Engineer: The target is a thioredoxin family protein from Gammaproteobacteria, with this sequence: AGQPVLLDWYADWCISCKVIEHEVLNAAQVQPQLAAFKLLRFDISASNAEQRSLLDRYQLFGPPALLFFAANGSEITADRVIGEINAGEFAQILTRVRGKLGL

The starting nanobody, numbered sequentially, is: QVQLQESGGGLVQAGDSLRLSCTTSGSISILFDIGWFRQAPGEEREFGASINFIGRTDYADSVKGRFTISRDNAKNTVYLQMNSLKAEDTAVYYCAAAPIGGGDFRRNAKYWGQGTQVTVSS

The two are predicted to dock like this:
Amino acid sequence: AGQPVLLDWYADWCISCKVIEHEVLNAAQVQPQLAAFKLLRFDISASNAEQRSLLDRYQLFGPPALLFFAANGSEITADRVIGEINAGEFAQILTRVRGKLGL
Amino acid sequence: QVQLQESGGGLVQAGDSLRLSCTTSGSISILFDIGWFRQAPGEEREFGASINFIGRTDYADSVKGRFTISRDNAKNTVYLQMNSLKAEDTAVYYCAAAPIGGGDFRRNAKYWGQGTQVTVSS
Repeated sequence: AGQPVLLDWYADWCISCKVIEHEVLNAAQVQPQLAAFKLLRFDISASNAEQRSLLDRYQLFGPPALLFFAANGSEITADRVIGEINAGEFAQILTRVRGKLGL
Repeated sequence: QVQLQESGGGLVQAGDSLRLSCTTSGSISILFDIGWFRQAPGEEREFGASINFIGRTDYADSVKGRFTISRDNAKNTVYLQMNSLKAEDTAVYYCAAAPIGGGDFRRNAKYWGQGTQVTVSS
């Protein structure tokens, strides 16, 4: 028994990350849909070589990035959110992802 | 790169239990599926058990019911509890890691520890 995951690539110096957190993830139209997901955060504020290597491993260039995983741990790569997004757009993505997951 | 360190191996008698630990470098364990392979002398390395980043487990038939894999992400450590050990469990046990999201740990295991010897005497 597992829960699908939303993985949040985040840094303290990332202004877009803070906008997403406060204006997208906390939006009234988004929050109910997020309840189905376990929310995990990987903090890359240090910007060190290890964190840069991990970004490359996952084919990411930096924060913000939101990645979705099914309950079995497989990534739904088609629905990555890279960069800025507004609450309406994110709600549409959540609807699509939840549909793929049978939620 | 990911560094993996095994510990807990040793010499035990058949029927005994032993717990292996695998510690990953830094606070990055949430980005990896972790598991154990083993290799007996003269044999190919074989899959033993794995646990993905969400906590789902998989076991080889030869160890199912006797081995239990678990993880503690706060300690960046994965444990393999081995109960009811048999002589045929004698092997070098390797911790391995695969990037998350691929869905097939056995094919995707990429980073390897140095191994720890487990010897089960009759």

Analyst: All structures and binding effects discussed here are computed, not measured.

Engineer: What does F53L, in the binder's CDR2, do?

Analyst: It ranks far worse. F53 lies against the target's V5, L40, F69 and G73, a largely hydrophobic patch, and with leucine the complex cannot be modelled reliably. Leucine is nonpolar too, but probably lacks the ring's broad, flat surface.

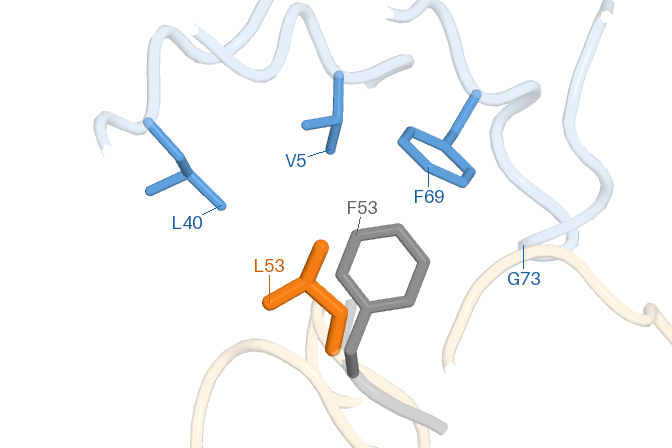
F53L beside target V5, L40, F69 and G73, with the old side chain gray, the new one orange and target residues blue. Only one of the repeated predictions is pictured each time, with dashes for its possible hydrogen bonds; a bond that most other predictions lack is treated as absent in the text.

Engineer: And R56L, in the same loop?

Analyst: That is a better predicted binder and becomes the working design. Arginine touches the target's N72; leucine keeps that contact and adds A1, while binder K110 loses contact with target R57. A compact nonpolar side chain may suit this spot near the target's N-terminus better than a long, charged one.

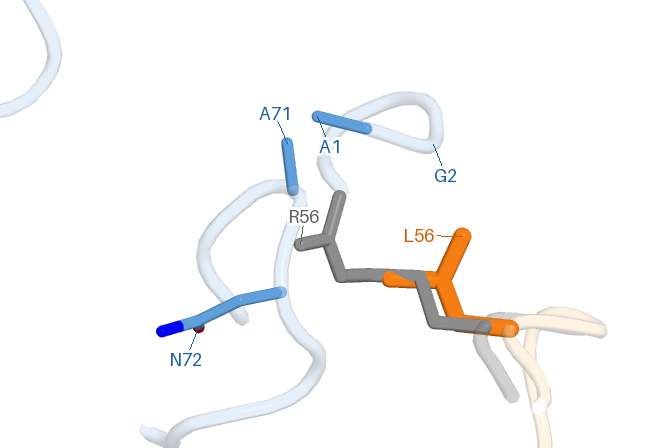
R56L with target A1, G2, A71 and N72.

Engineer: How does F53H fare on that background?

Analyst: It underperforms badly in silico, and its placement is uncertain. Histidine keeps a ring, but a smaller, polar one, presumably a poor match for the target's V5, L40 and F69.

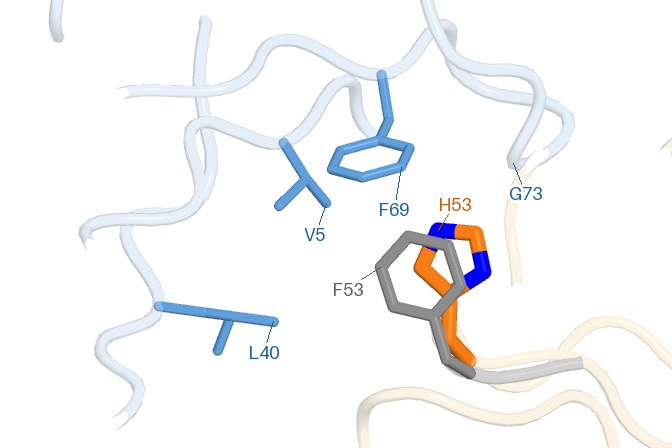
F53H laid onto the earlier pose, with target V5, L40, F69 and G73.

Engineer: What about I28T/G103I, in CDR1 and CDR3?

Analyst: The pair ranks better, so both mutations carry forward. T28 keeps isoleucine's contacts with target E50 and L54 but gives up F42. I103, like the glycine, only grazes target S74, and binder K110 regains contact with target R57. A small polar residue may be comfortable beside E50, but neither mutation can be credited alone.

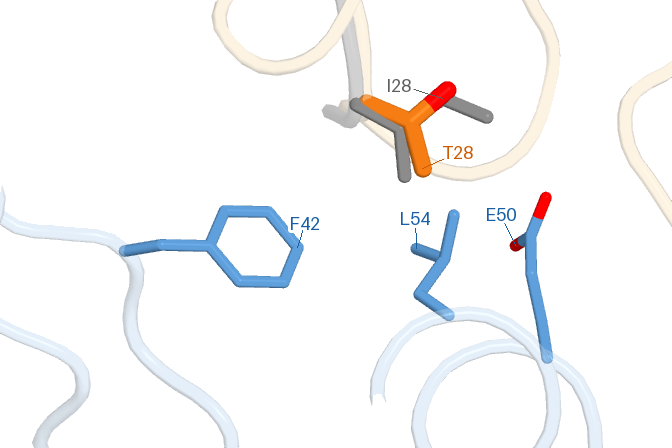
I28T with target F42, E50 and L54.

Engineer: And T28L/I100S, in those same loops?

Analyst: They are predicted to destabilize the complex greatly, leaving no dependable pose. T28 meets target E50 and L54, while I100 rests against target Y58 and F69 and hydrogen-bonds to Y58 through its backbone. Serine would remove hydrophobic cover from those rings, a plausible cause, though T28L may contribute.

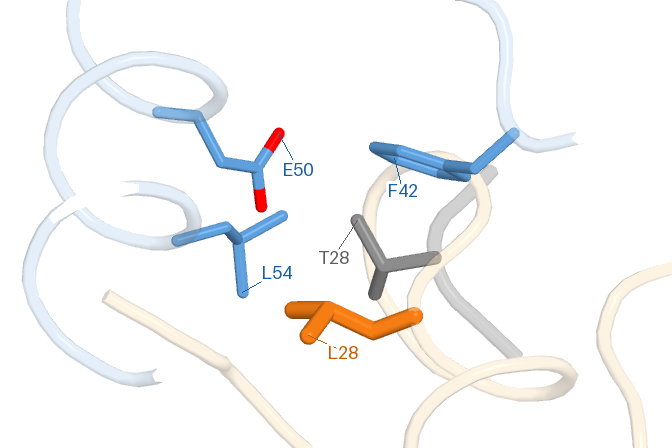
T28L laid onto the earlier pose, with target F42, E50 and L54.

Engineer: What happens with K110D, in CDR3?

Analyst: It is predicted to bind far worse, with no clear binding mode. K110 lies against the target's R57, positive beside positive, so an acid might be expected to help. The contacts don't explain the result; aspartate may simply be too short.

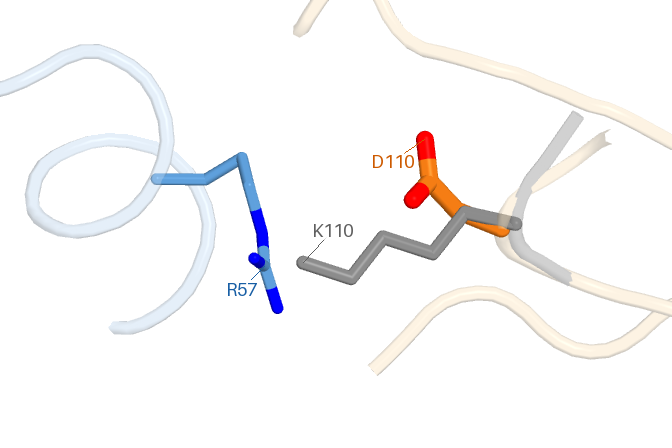
K110D laid onto the earlier pose, with target R57.

Engineer: How about L31F/I103R, in CDR1 and CDR3?

Analyst: That mutant ranks far worse and cannot be placed with confidence. L31 nestles among the target's W9, F42, L54 and Y58, with a backbone hydrogen bond to Y58, whereas I103 only brushes target S74. Crowding at 31 seems likelier than trouble at 103, but this pair cannot separate them.

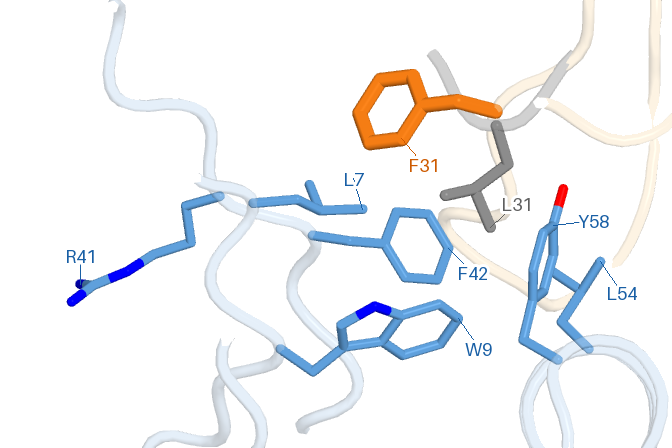
L31F laid onto the earlier pose, with target W9, F42, L54 and Y58.

Engineer: What does F53M give?

Analyst: A much poorer predicted binder, without a trustworthy pose. Methionine is hydrophobic but flexible and slender, and probably cannot span the target's V5, L40, F69 and G73 as the rigid ring does.

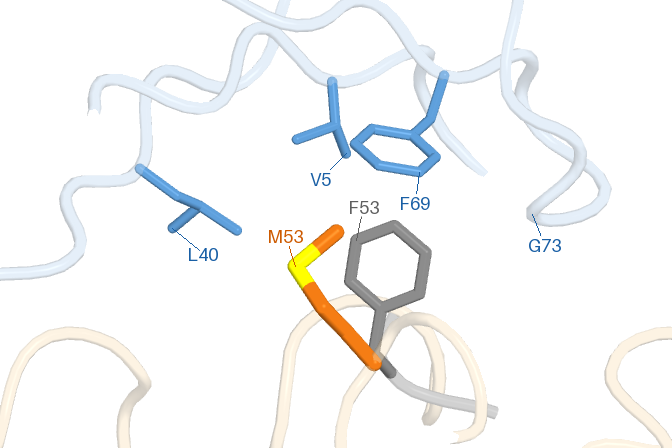
F53M with target V5, L40, F69 and G73.

Engineer: And S27L, in CDR1?

Analyst: It underperforms by a wide margin in silico, and the pose becomes unreliable. S27 makes only glancing contact with target F42, which doesn't account for so large an effect. Perhaps the loop's shape depends on a small or polar residue here.

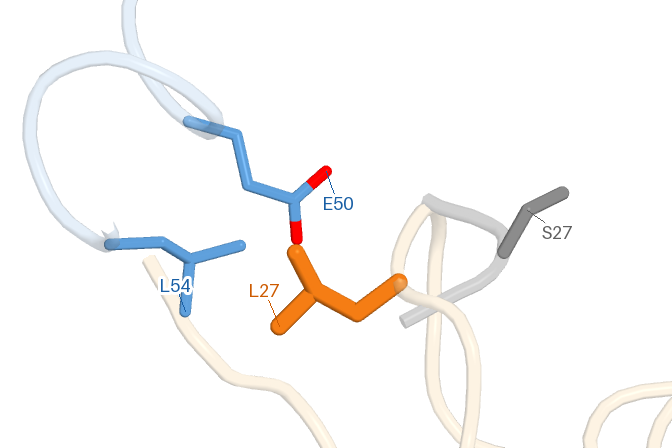
S27L laid onto the earlier pose, with target E50 and L54.

Engineer: What if L56R restores the original residue?

Analyst: It ranks worse, so leucine stays. Arginine still touches target N72 but loses A1. This mirrors the earlier exchange and suggests that leucine's advantage persists with T28 and I103 present.

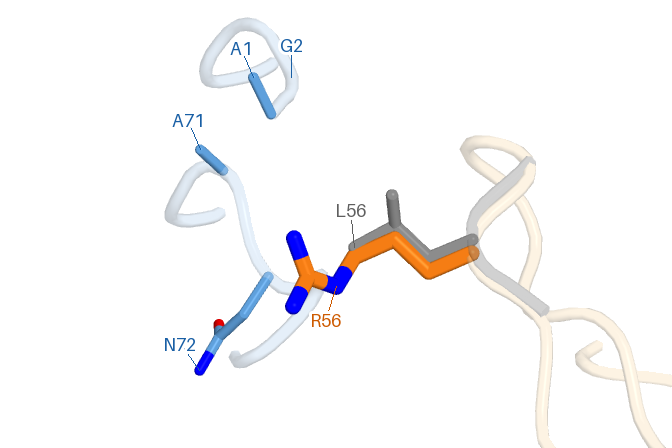
L56R with target A1, G2, A71 and N72.

Engineer: How does Y111W, in CDR3, compare?

Analyst: It is predicted to bind much worse. Tyrosine hydrogen-bonds to target R57, while tryptophan merely leans against it. Across the interface, binder T28 and L31 lose target L54, and binder I30 loses target F42. The bulkier ring may shift the nanobody enough to loosen CDR1.

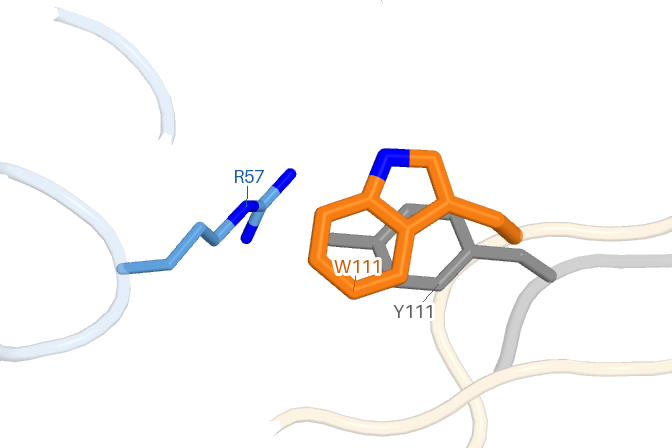
Y111W with target R57.

Engineer: And F53Q?

Analyst: It ranks far worse, with no settled pose. Glutamine would put a polar amide against the target's V5, L40 and F69, whose side chains offer it no hydrogen-bonding partner.

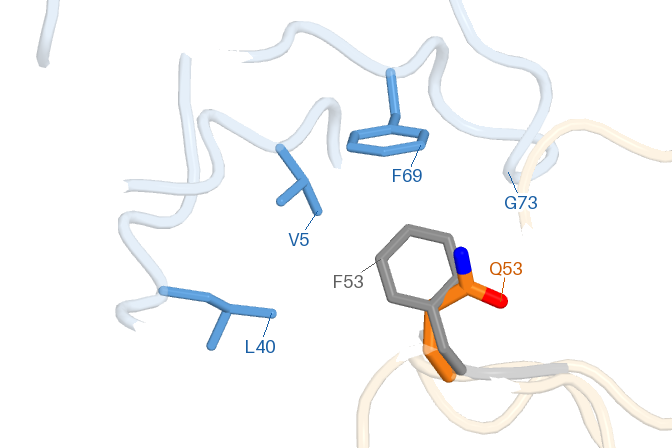
F53Q laid onto the earlier pose, with target V5, L40, F69 and G73.

Engineer: What does K110E do?

Analyst: It is predicted to stabilize the complex and joins the working design. Glutamate keeps the contact with target R57 and replaces the pairing of like charges with a salt bridge. Binder framework residue V2 also comes to touch target L54. Since aspartate ranks so poorly here, reach probably matters as well as charge.

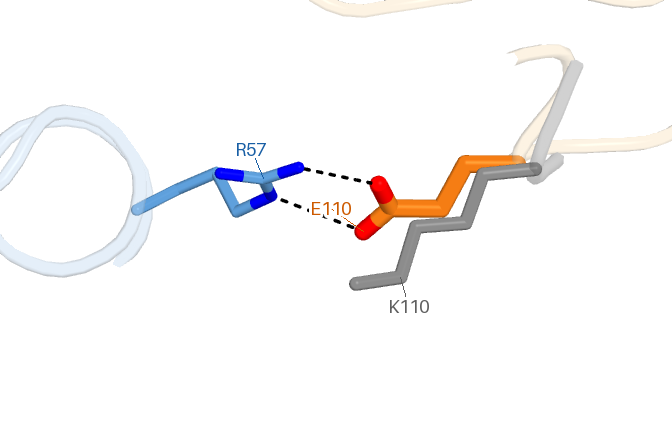
K110E with target R57.

Engineer: How about F53R/G101S, in CDR2 and CDR3?

Analyst: Together they underperform heavily in silico and yield no convincing pose. Arginine would bring a charge to the hydrophobic patch that F53 covers. G101 forms backbone-to-backbone hydrogen bonds with target G73 and E75, a close approach that may need glycine. Either mutation could be responsible.

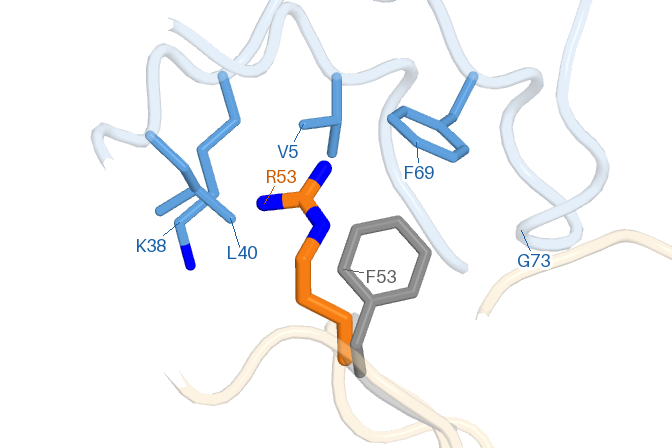
F53R laid onto the earlier pose, with target V5, K38, L40, F69 and G73.

Engineer: And F53E/I100Q?

Analyst: This is a far poorer predicted binder, its orientation uncertain. F53 and I100 both contact target F69, and I100 also covers target Y58. Putting an acid and an amide there probably undoes a shared hydrophobic cluster, though their separate effects are unknown.

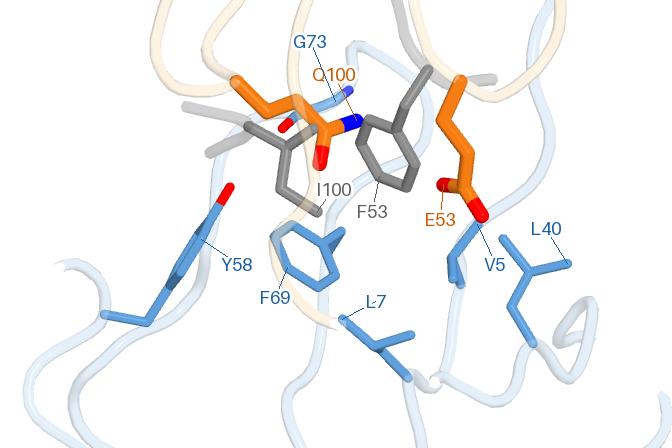
F53E/I100Q laid onto the earlier pose, with target V5, L40, Y58 and F69.

Engineer: What about G101W/E110W, both in CDR3?

Analyst: They rank far worse, and no reliable complex emerges. Tryptophan at 101 may obstruct the backbone pairing with target G73 and E75, and at 110 it cannot form the salt bridge to target R57. The blame cannot be divided.

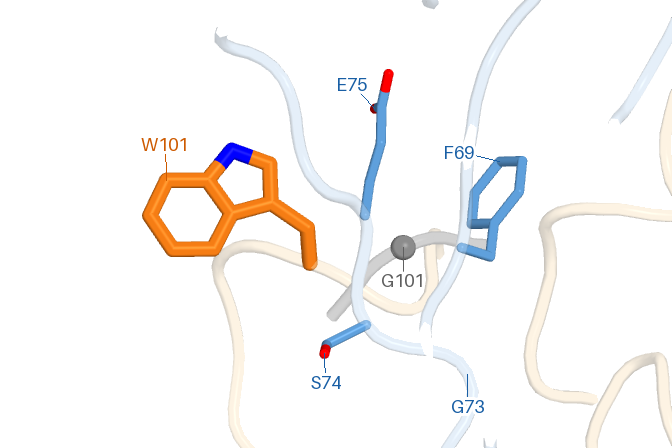
G101W laid onto the earlier pose, with target F69, G73, S74 and E75.

Engineer: How does L31F do by itself?

Analyst: It is predicted to destabilize the complex severely, again without a credible pose. So this mutation is enough without I103R. The hollow among target W9, F42, L54 and Y58 apparently fits branched leucine but not a larger, flat ring.

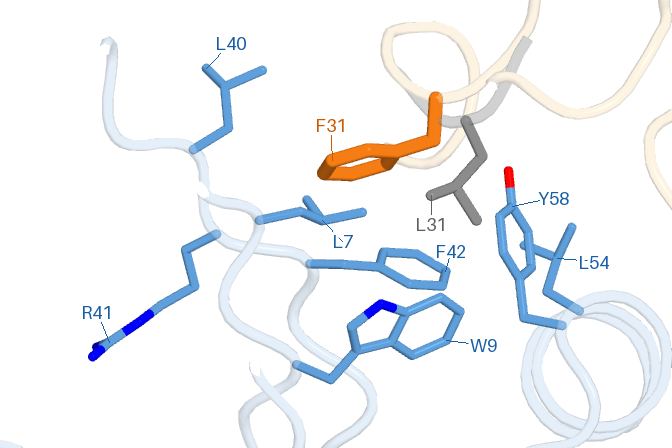
L31F with target W9, L40, F42, L54 and Y58.

Engineer: And I30V, next door?

Analyst: It is predicted to bind worse. Isoleucine touches target F42, while valine touches both F42 and L40, so the contacts alone don't explain the decline. The smaller side chain may bury less nonpolar surface.

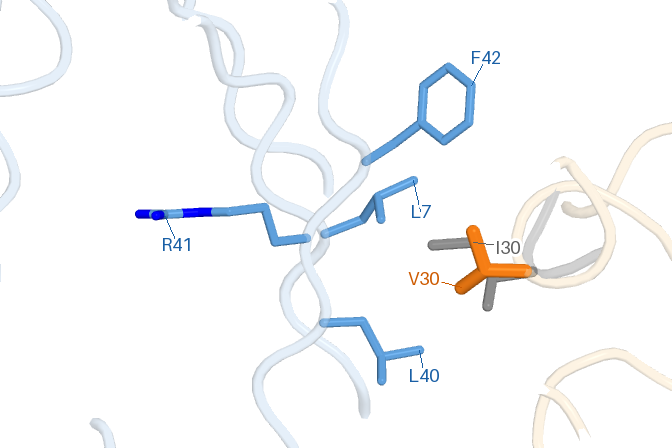
I30V with target L7, L40, R41 and F42.

Engineer: What comes of I54V/G102L, in CDR2 and CDR3?

Analyst: The mutant ranks about the same, and neither mutation is kept. Binder I54 contacts target V5, A71 and N72, whereas valine meets G73 instead. G102 skims target G73, leucine skims target R57, and binder V2 gains target E50. Both positions may be tolerant, or their effects may cancel.

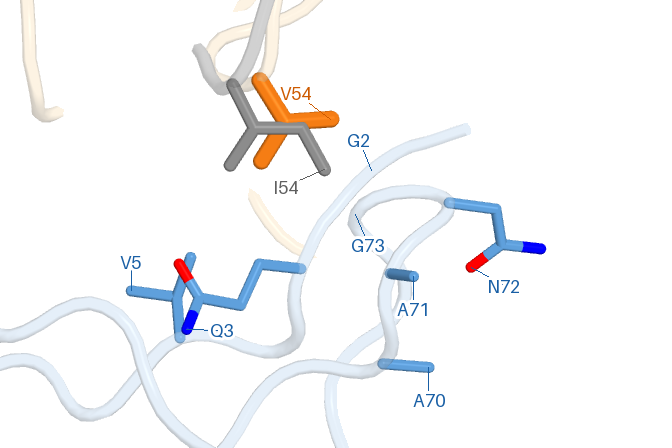
I54V with target V5, A71, N72 and G73.

Engineer: Which design comes out best overall?

Analyst: The one carrying I28T/R56L/G103I/K110E, which ranks far better than the start and has a confidently predicted interface. Its sequence is: QVQLQESGGGLVQAGDSLRLSCTTSGSTSILFDIGWFRQAPGEEREFGASINFIGLTDYADSVKGRFTISRDNAKNTVYLQMNSLKAEDTAVYYCAAAPIGGIDFRRNAEYWGQGTQVTVSS

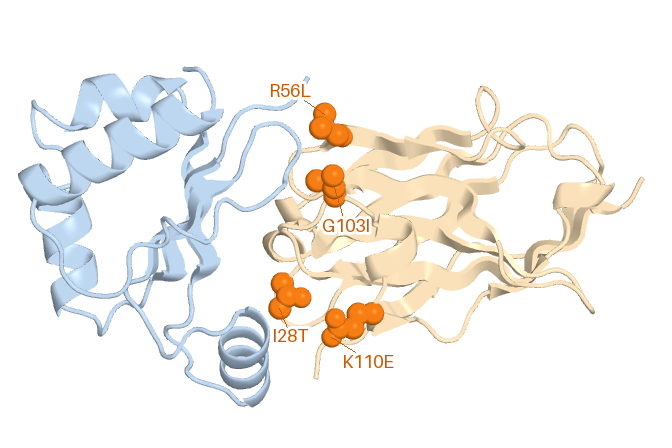
The final complex, target pale blue and binder pale orange, with side chains that differ from the start as orange spheres.

Engineer: So what does this target want from a binder?

Analyst: The predictions favor a hydrophobic core with closely matched shapes: binder F53 over target V5, L40 and F69, and binder L31 among target W9, F42, L54 and Y58, with isoleucine beside it at 30. Binder I100 against target Y58 and F69, and G101 pairing with the target backbone at G73 and E75, also look worth keeping, though both are changed only alongside other mutations.

Around that core, they favor leucine at binder position 56, near target A1 and N72, and glutamate at 110, reaching target R57. T28 and I103 are supported only as a pair. They disfavor every replacement tried for F53, phenylalanine at 31, leucine at 27, tryptophan at 111 and aspartate at 110. In these models, being hydrophobic or oppositely charged is not enough: a side chain also needs the length and shape to fit its part of the target.